The target is a ParB/Sulfiredoxin domain-containing protein from Bacillus. The site combines helices near its N-terminus with a loop and helix farther along the chain.

Target sequence: MELEEKLEIIGLTPEEATGAAALDFLCYKEELSPRYLGAELINLEQLIGTYRSNECNSSTTWISYLEQARKGLFFNTYKNNKSDFARFLSNPTQEEADQHGLPEVVKTEDGYLIYGGGKHRLTTGKILGLQHAYVNVYE

Starting binder, a 117-residue nanobody: QVQLQESGGGLVQAGGSLRLSCKASGITFSDYMMTWYRQAPGKERELVALIINADSSSTVDSVKGRFTISRDNVQNTVYLEMNNLKPEDTAVYYCNALDLFRGVQYWGQGTQVTVSS

Predicted starting complex, target first:
């Protein structure tokens, strides 16, 4: 199956695919013992990869990282509701936050890394070019 | 087993043109996004252009309008057409093949481009 056909199956437009393919992805290899700092609204331009080093390597992309989750763009849930997903990610209701938990990131000197929960939400937001996410931050 | 072989580099005067080629073997070429990177002395390797297919490609702002990426899936070759070259384009240019879905990539050995003023 050609690359173009695979992108169509997961629902990415050509613009989304080229944008996502151009993004750097850092597979962080050092072990940390980060502590909780609090909830923050972060800029997804500063989300640079993942702390979950056992799920990635030097060739991992944002798209390949999302593929591991299997439920991302495949189900069209937020393709048809991108603005509501953007709201959900950046400004969840209290009920939504209680039900799903906030995504978790670790802050480093170079940016944020996916740390714990919320891999699918954060990776999808990054691929779609969304600007912000409301997250629990560790450091 | 897998090889990416760049060619077409060399010495050129500012304002001149070069066409880089990268021939791939040992992969199913159409499964891969092809990318050109460059690395100038003392600097980090940087993305220059990438291509999924004829309708899905991108170049960085610093070379936009001057560089064009293309690919030929029959010849398993990606090209970088470089026009109006400037001294700051001097670098080793690397071909990269990346399977976006499997997270597997390969690098070429690089080809030197030197632009004199």
């Amino acid at each position: 199956m050609e690359l173009e056909e695979k992108l169509e199956i997961i629902g990415l437009t050509p613009e989304e695919a080229t944008g996502a393919a151009a993004l750097d992805f850092l597979c962080y290899k050092e072990e940390l013992s980060p502590r909780y700092l609090g909830a923050e609204l972060i800029n997804l331009e500063q989300l640079i990869g993942t702390y979950r080093s056992n799920e990635c390597n030097s060739s991992t992309t944002w798209i390949s990282y999302l593929e591991q989750a299997r439920k991302g763009l495949f189900f069209n849930t937020y393709k048809n509701n991108k603005s509501d997903f953007a709201r959900f990610l950046s400004n969840p209701t209290q009920e939504e936050a209680d039900q799903h938990g906030l995504p978790e990131v670790v802050k480093t000197e170079d940016g944020y890394l996916i740390y714990g929960g919320g891999k699918h939400r954060l990776t999808t937001g990054k691929i779609l070019g969304l600007q912000h996410a409301y997250v629990n931050v560790y450091e | 087993q897998v090889q990416l072989q760049e060619s077409g580099g060399g010495l050129v005067q500012a304002g001149g043109s070069l066409r880089l080629s990268c021939k791939a073997s040992g992969i199913t070429f159409s499964d891969y996004m092809m990318t050109w990177y460059r690395q100038a002395p003392g600097k980090e390797r940087e993305l220059v252009a990438l291509i999924i297919n004829a309708d899905s490609s991108s170049t960085v702002d610093s070379v936009k309008g001057r560089f064009t990426i293309s690919r030929d899936n029959v010849q398993n070759t990606v090209y970088l057409e470089m026009n109006n070259l400037k001294p700051e384009d001097t670098a080793v240019y690397y071909c990269n093949a990346l399977d976006l879905f499997r997270g597997v990539q390969y690098w070429g050995q690089g080809t030197q481009v030197t632009v004199s003023s």

All structures and binding effects here come from computer prediction, not laboratory measurement. Numbering is sequential along each chain and follows no antibody scheme. Each variant makes swaps in the parent, meaning the best binder so far.

## Variant 1

Problem: In the binder's CDR2 loop, Asn53 hydrogen-bonds to target Glu4. Would Asn53→Thr strengthen the binder's grip?

Solution: Yes, predicted binding strengthens, and the swap is kept. Thr53 trades the hydrogen bond for packing against target Glu4 and Pro14, which may suit its methyl group. Binder Ser56 also gains a hydrogen bond to target Thr18, while binder Ile52 loses touch with target Leu7.

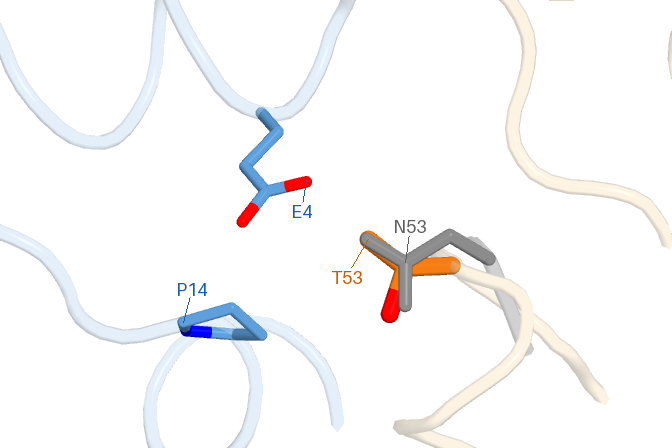
Asn53→Thr beside target Glu4 and Pro14, with the old side chain gray, the new one orange and target residues blue. In every panel, a dashed line is a polar contact in that particular model; only those that persist from model to model count as bonds in the text.

## Variant 2

Problem: In CDR3, Phe101 nestles among target Leu3, Lys6, Leu7, Ile10 and Ile63, while Val104 grazes target Ser59 and Gln105 rests against it. Does the Phe101→Tyr/Val104→Gly/Gln105→Asn variant hold on more tightly?

Solution: Seemingly not; its predicted grip loosens greatly, and no reliable binding pose emerges. Tyrosine's hydroxyl may fit poorly in this mostly nonpolar patch, though glycine could also make the loop too flexible.

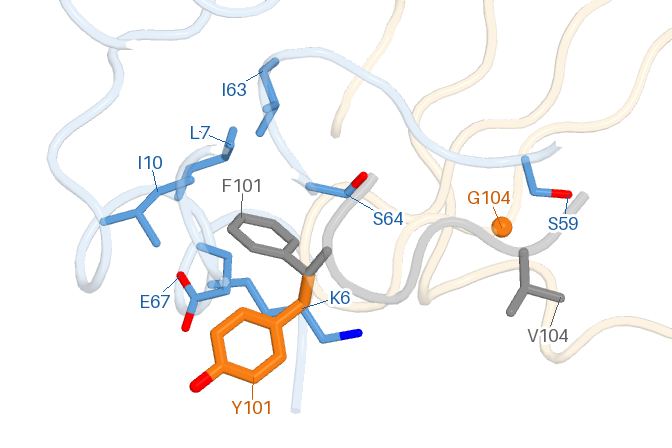
Phe101→Tyr/Val104→Gly, with target Lys6, Leu7, Ile10, Ser59 and Ile63.

## Variant 3

Problem: Met33 in CDR1 contacts target Ala21, Ser57 in CDR2 brushes Thr18, and Gly103 in CDR3 skims Asn57, Ser59, Thr60 and Ser64. Following Met33→Ala/Ser57→Phe/Gly103→His, how does the binder compare with the parent?

Solution: It is predicted to bind better and becomes the parent. His103 hydrogen-bonds with target Glu55, Asn57, Thr60, Ser64 and Gln68, while Ala33 only grazes target Leu3 and Phe57 stays peripheral. Binder Ser56 adds a bond to the backbone of target Glu15. Histidine plausibly suits its polar surroundings, but the gain cannot be assigned to one swap.

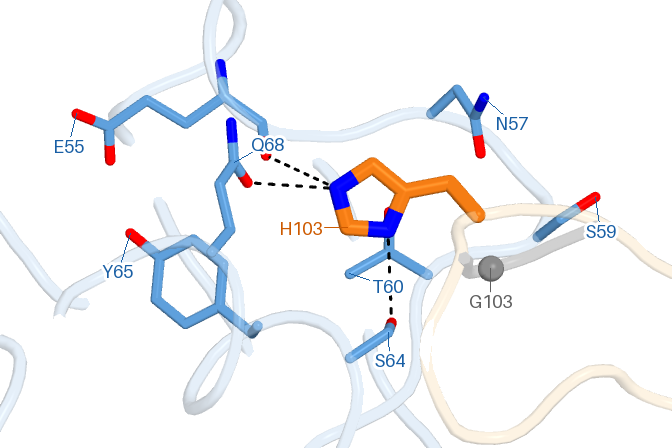
Gly103→His, with target Glu55, Asn57, Thr60, Ser64 and Gln68.

## Variant 4

Problem: Thr53 lies against target Glu4 and Pro14, Ser56 hydrogen-bonds to Thr18 and the backbone of Pro14 and Glu15, and Phe101 covers Leu3, Lys6, Leu7 and Ile10. Good or bad for binding: Thr53→Tyr/Ser56→Ala/Phe101→Asp?

Solution: Very bad, by prediction, and the binder cannot be placed with confidence. Alanine lacks serine's hydrogen-bonding hydroxyl, and aspartate brings a charge to a greasy patch. Either could be costly, as could tyrosine's bulk.

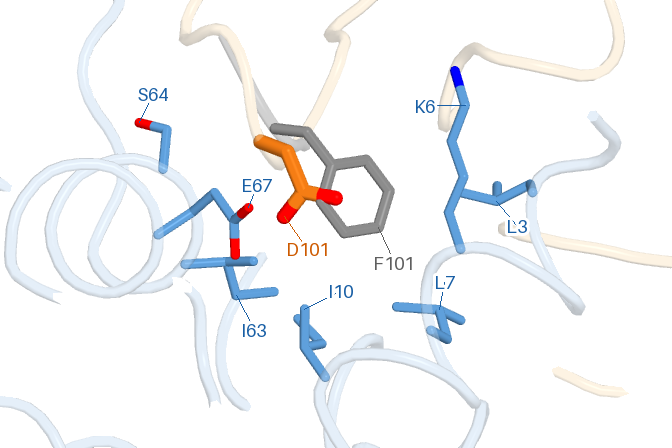
Phe101→Asp laid onto the parent's pose, with target Leu3, Lys6, Leu7, Ile10 and Ile63.

## Variant 5

Problem: Phe57 brushes target Thr18, His103 bonds with the polar patch around Thr60 and Ser64, and Gln105 touches Ser59 and bonds to the Ser58 backbone. Is the Phe57→Ser/His103→Pro/Gln105→Arg variant a stronger binder?

Solution: Yes, it is modelled as stronger, and all three swaps carry forward. Pro103 keeps a backbone hydrogen bond to target Asn57 and rests on Thr60 and Gln68. Arg105 touches target Ser59, and Ser57 remains peripheral. Binder Leu100 now reaches target Leu3, and binder Phe101 reaches Glu67. With several hydrogen bonds lost, the contacts do not clearly explain the gain.

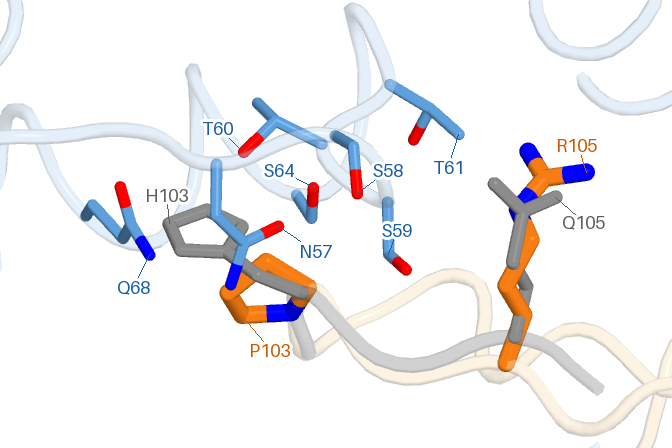
His103→Pro/Gln105→Arg, with target Asn57, Ser58, Ser59, Thr60 and Gln68.

## Variant 6

Problem: Ser57 grazes target Thr18, Phe101 spans Leu3, Lys6, Leu7, Ile10, Ile63 and Glu67, and Pro103 meets Asn57, Thr60 and Gln68. True or false: Ser57→Tyr/Phe101→Leu/Pro103→Val changes the parent's binding very little.

Solution: False; predicted binding deteriorates sharply. Leu101 retains only target Lys6, Val103 sits on Ser59 and Thr60 without the Asn57 bond, and Tyr57 adds no contact. Leucine probably cannot fill the space the ring occupied, though the other swaps may contribute.

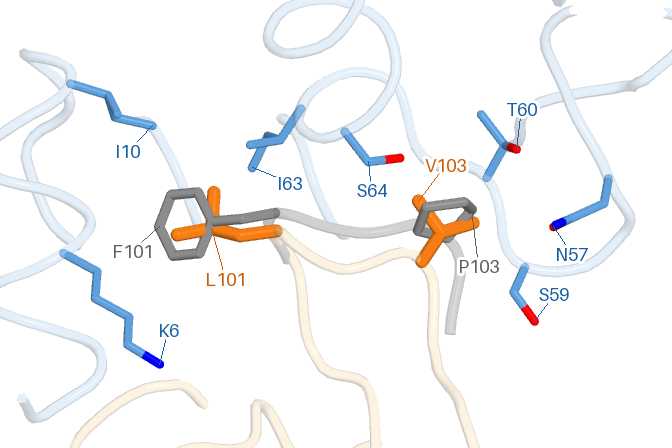
Phe101→Leu/Pro103→Val, with target Lys6, Ile10, Asn57, Ser59 and Thr60.

## Variant 7

Problem: Asp31 in CDR1 skims the target's first three residues, Ile52 in CDR2 presses on Leu3, Ala17 and Thr18, and Leu98 in CDR3 contacts Thr61. Would Asp31→Gln/Ile52→Leu/Leu98→Val strengthen the grip?

Solution: No, computed binding stays roughly where it was, so the parent stands. Leu52 keeps the same partners, as befits a similar hydrophobic side chain. Gln31 bonds to the backbone of target Met1, and binder Ser30 and Leu100 gain hydrogen bonds, but the shorter Val98 makes only faint contact. Gains and losses may cancel.

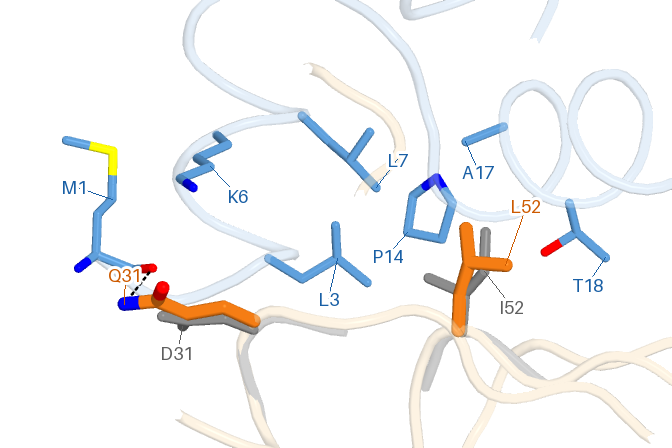
Asp31→Gln/Ile52→Leu, with target Met1, Leu3, Ala17 and Thr18.

## Variant 8

Problem: Ile52 sits against target Leu3, Ala17 and Thr18. Does the Ile52→Arg variant hold on more tightly?

Solution: Seemingly not; the modelled grip is far looser, with no dependable pose. A long, charged side chain probably cannot be accommodated on this close-fitting, largely nonpolar surface.

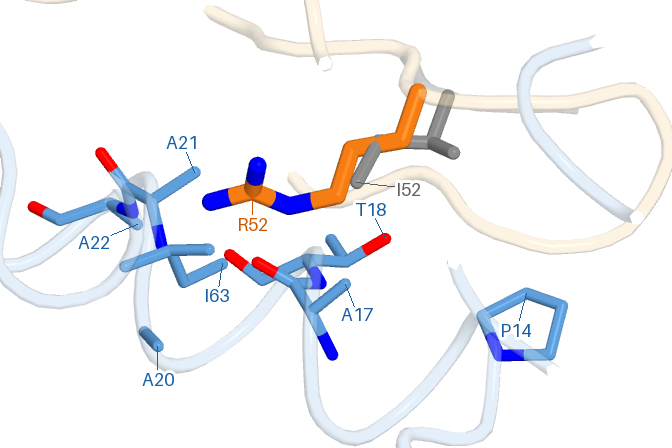
Ile52→Arg laid onto the parent's pose, with target Pro14, Ala17, Thr18 and Ala21.

## Variant 9

Problem: Pro103 bonds through its backbone to target Asn57 and touches Thr60 and Gln68. Following Pro103→His, how does the binder compare with the parent?

Solution: It is expected to bind comparably, and proline stays. His103 adds hydrogen bonds to target Thr60, Ser64 and the Glu55 backbone, while binder Phe101 loses target Glu67. The new bonds may do little more than replace bonds to water.

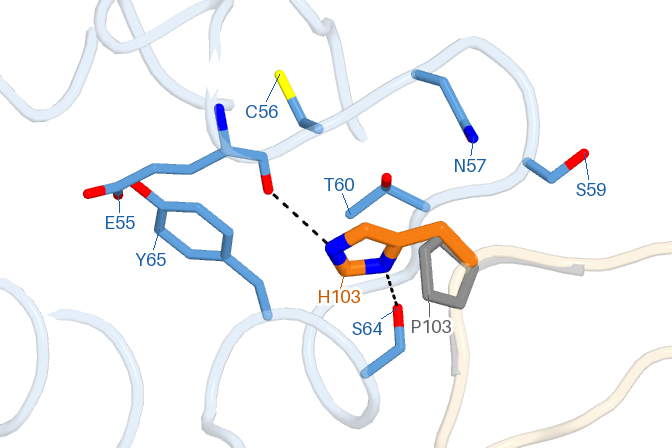
Pro103→His, with target Glu55, Asn57, Thr60 and Ser64.

## Variant 10

Problem: The branched side chain of Ile52 meets target Leu3, Ala17 and Thr18. Good or bad for binding: Ile52→Ser?

Solution: Bad, by a wide predicted margin. The binder shifts, Ser52 contacts only target Pro14, and binder Leu50 and Ser56 lose their hold on target Ala21 and Pro14, respectively. New contacts elsewhere do not compensate. Serine seems too small and polar to seat CDR2 as isoleucine or leucine does.

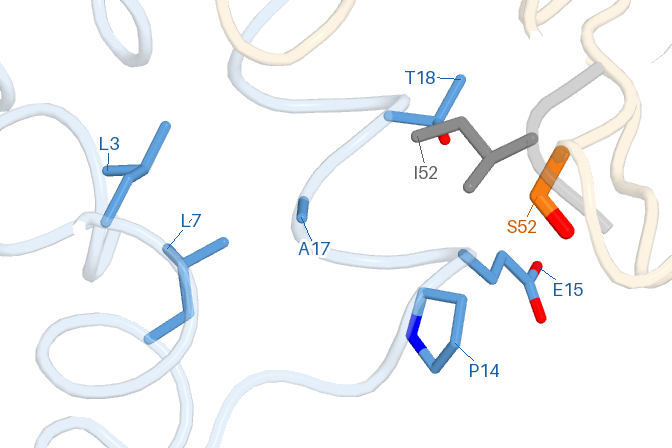
Ile52→Ser, with target Leu3, Pro14, Ala17 and Thr18.

## Variant 11

Problem: Ser57 makes only glancing contact with target Thr18. Is the Ser57→Phe variant a stronger binder?

Solution: No, it is predicted to bind about as well, and serine stays. The ring likewise just grazes target Thr18, so it apparently finds little surface to bury.

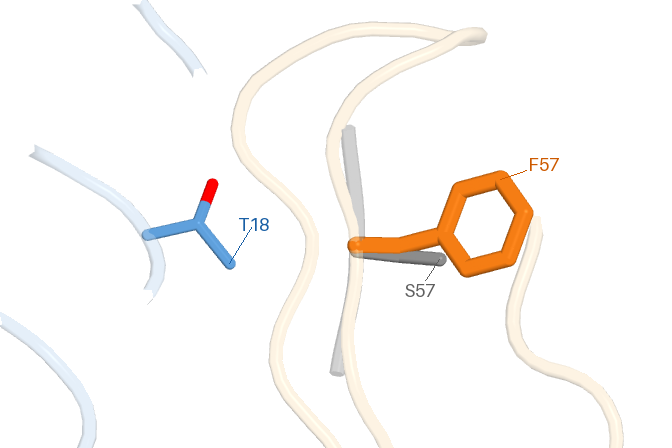
Ser57→Phe beside target Thr18.

## Variant 12

Problem: Leu98 contacts target Thr61, Pro103 meets Asn57, Thr60 and Gln68, and Arg105 leans on Ser59. True or false: Leu98→Lys/Pro103→His/Arg105→Gln changes the parent's binding very little.

Solution: True, as computed, and the parent is retained. His103 and Gln105 add hydrogen bonds along the target's polar loop, but Lys98 hardly reaches target Thr61, and binder Leu100 loses target Leu3. Polar gains may offset lost packing.

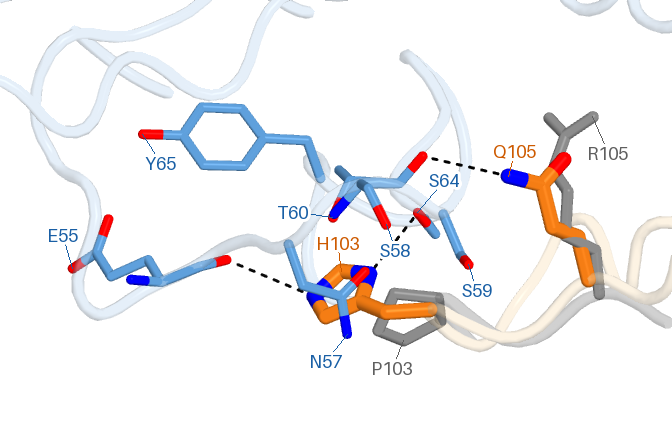
Pro103→His/Arg105→Gln, with target Glu55, Asn57, Ser58, Ser59, Thr60 and Ser64.

## Variant 13

Problem: Tyr32 in CDR1 lightly touches target Leu3, and binder Ser57 and Ser58 in CDR2 skim target Thr18. Would Tyr32→Asp/Ser57→Gly/Ser58→Asp strengthen the grip?

Solution: No, it greatly weakens the predicted grip. Asp32 and Gly57 make no lasting contact, and Asp58 stays marginal. Binder Ser56 loses its bond to target Pro14 and gains another to Thr18. These small changes do not explain so large a drop; altered loop shape or repulsion from the acidic target might.

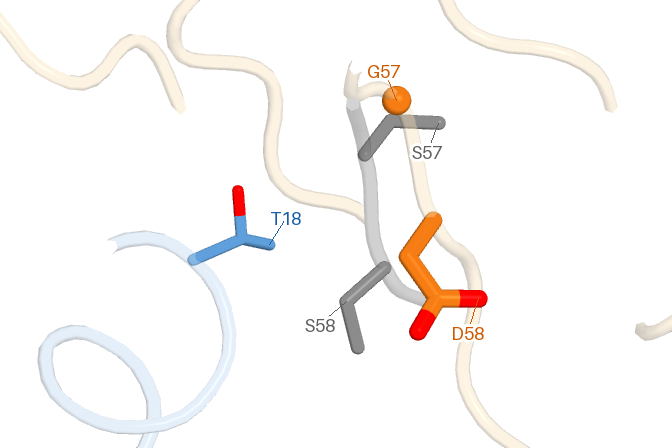
Ser57→Gly/Ser58→Asp beside target Thr18.

## Variant 14

Problem: Ser30 in CDR1 grazes target Leu3, and Ser58 grazes Thr18. Leu100 in CDR3 lies against target Leu3 and Ile63 and shares a backbone hydrogen bond with Ser64. Does the Ser30→Ala/Ser58→Glu/Leu100→Ala variant hold on more tightly?

Solution: Seemingly not; its computed grip is far weaker. Ala100 loses the close packing and the backbone bond, while Ala30 and Glu58 touch the target only lightly. Losing leucine's bulk is a likely cause, though a negative charge at binder position 58 may also hurt.

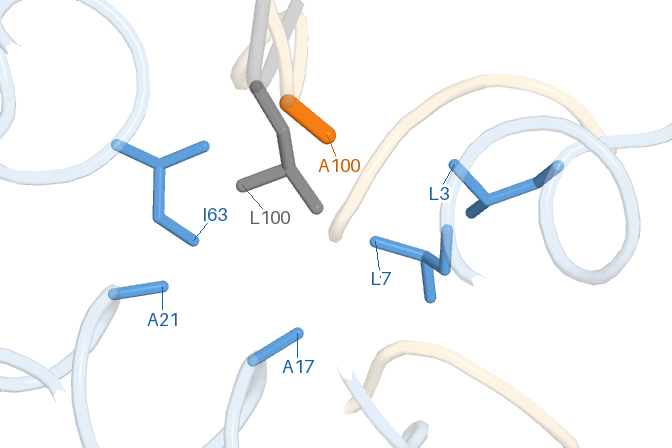
Leu100→Ala, with target Leu3, Leu7, Ala17, Ala21 and Ile63.

## Variant 15

Problem: Ser30 and Tyr32 brush target Leu3, and Leu98 rests on Thr61. Following Ser30→Val/Tyr32→Phe/Leu98→Tyr, how does the binder compare with the parent?

Solution: It is predicted to bind worse. Tyr98 keeps target Thr61 and bonds to the Ala21 backbone, Val30 stays marginal, and Phe32 has no steady contact. The contacts offer no clear reason for the decline.

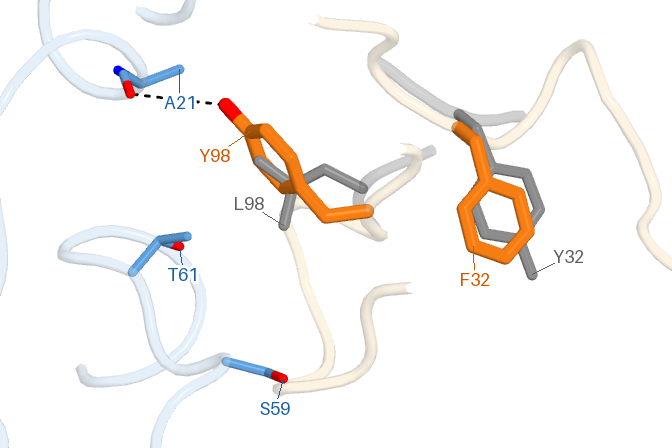
Tyr32→Phe/Leu98→Tyr, with target Ala21, Ser59 and Thr61.

## What the target wants

The best design is variant 5, which differs from the start by Met33→Ala/Asn53→Thr/Gly103→Pro/Gln105→Arg. It is predicted to bind far better than the starting nanobody, with moderate confidence in its modelled interface.

Final sequence: QVQLQESGGGLVQAGGSLRLSCKASGITFSDYAMTWYRQAPGKERELVALIITADSSSTVDSVKGRFTISRDNVQNTVYLEMNNLKPEDTAVYYCNALDLFRPVRYWGQGTQVTVSS

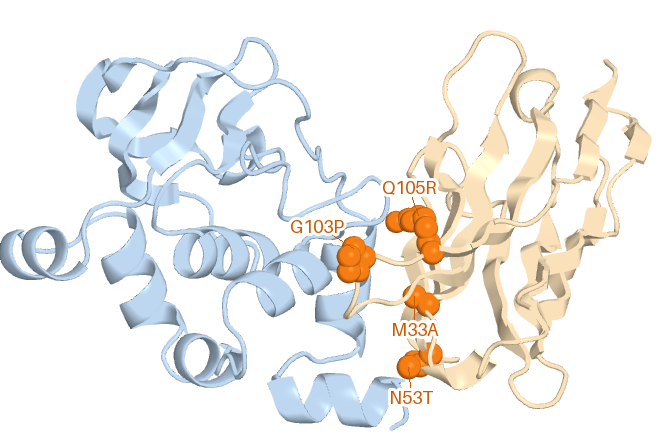
The final complex, with the target pale blue, the binder pale orange and side chains that differ from the start as orange spheres.

The predictions favor a hydrophobic core built on three binder positions. Position 52 needs an aliphatic side chain, isoleucine or leucine, against target Leu3, Ala17 and Thr18. Phenylalanine is favored at 101, over the patch around target Leu7 and Ile10, and leucine at 100, against target Leu3 and Ile63. The evidence is firmest for position 52, since the other two change only alongside further swaps.

Around that core, the predictions favor threonine at binder position 53, and the best design retains Ser56 with its hydrogen bonds to target Pro14, Glu15 and Thr18. Other binder positions are more forgiving: proline or histidine serves at 103, serine or phenylalanine at 57, and apparently arginine or glutamine at 105. Extra hydrogen bonds alone do not guarantee better predicted binding.

The predictions argue against a charged or small polar residue at binder position 52 and, less directly, against replacing Phe101, shrinking Leu100 or placing acidic residues at 32 and 58.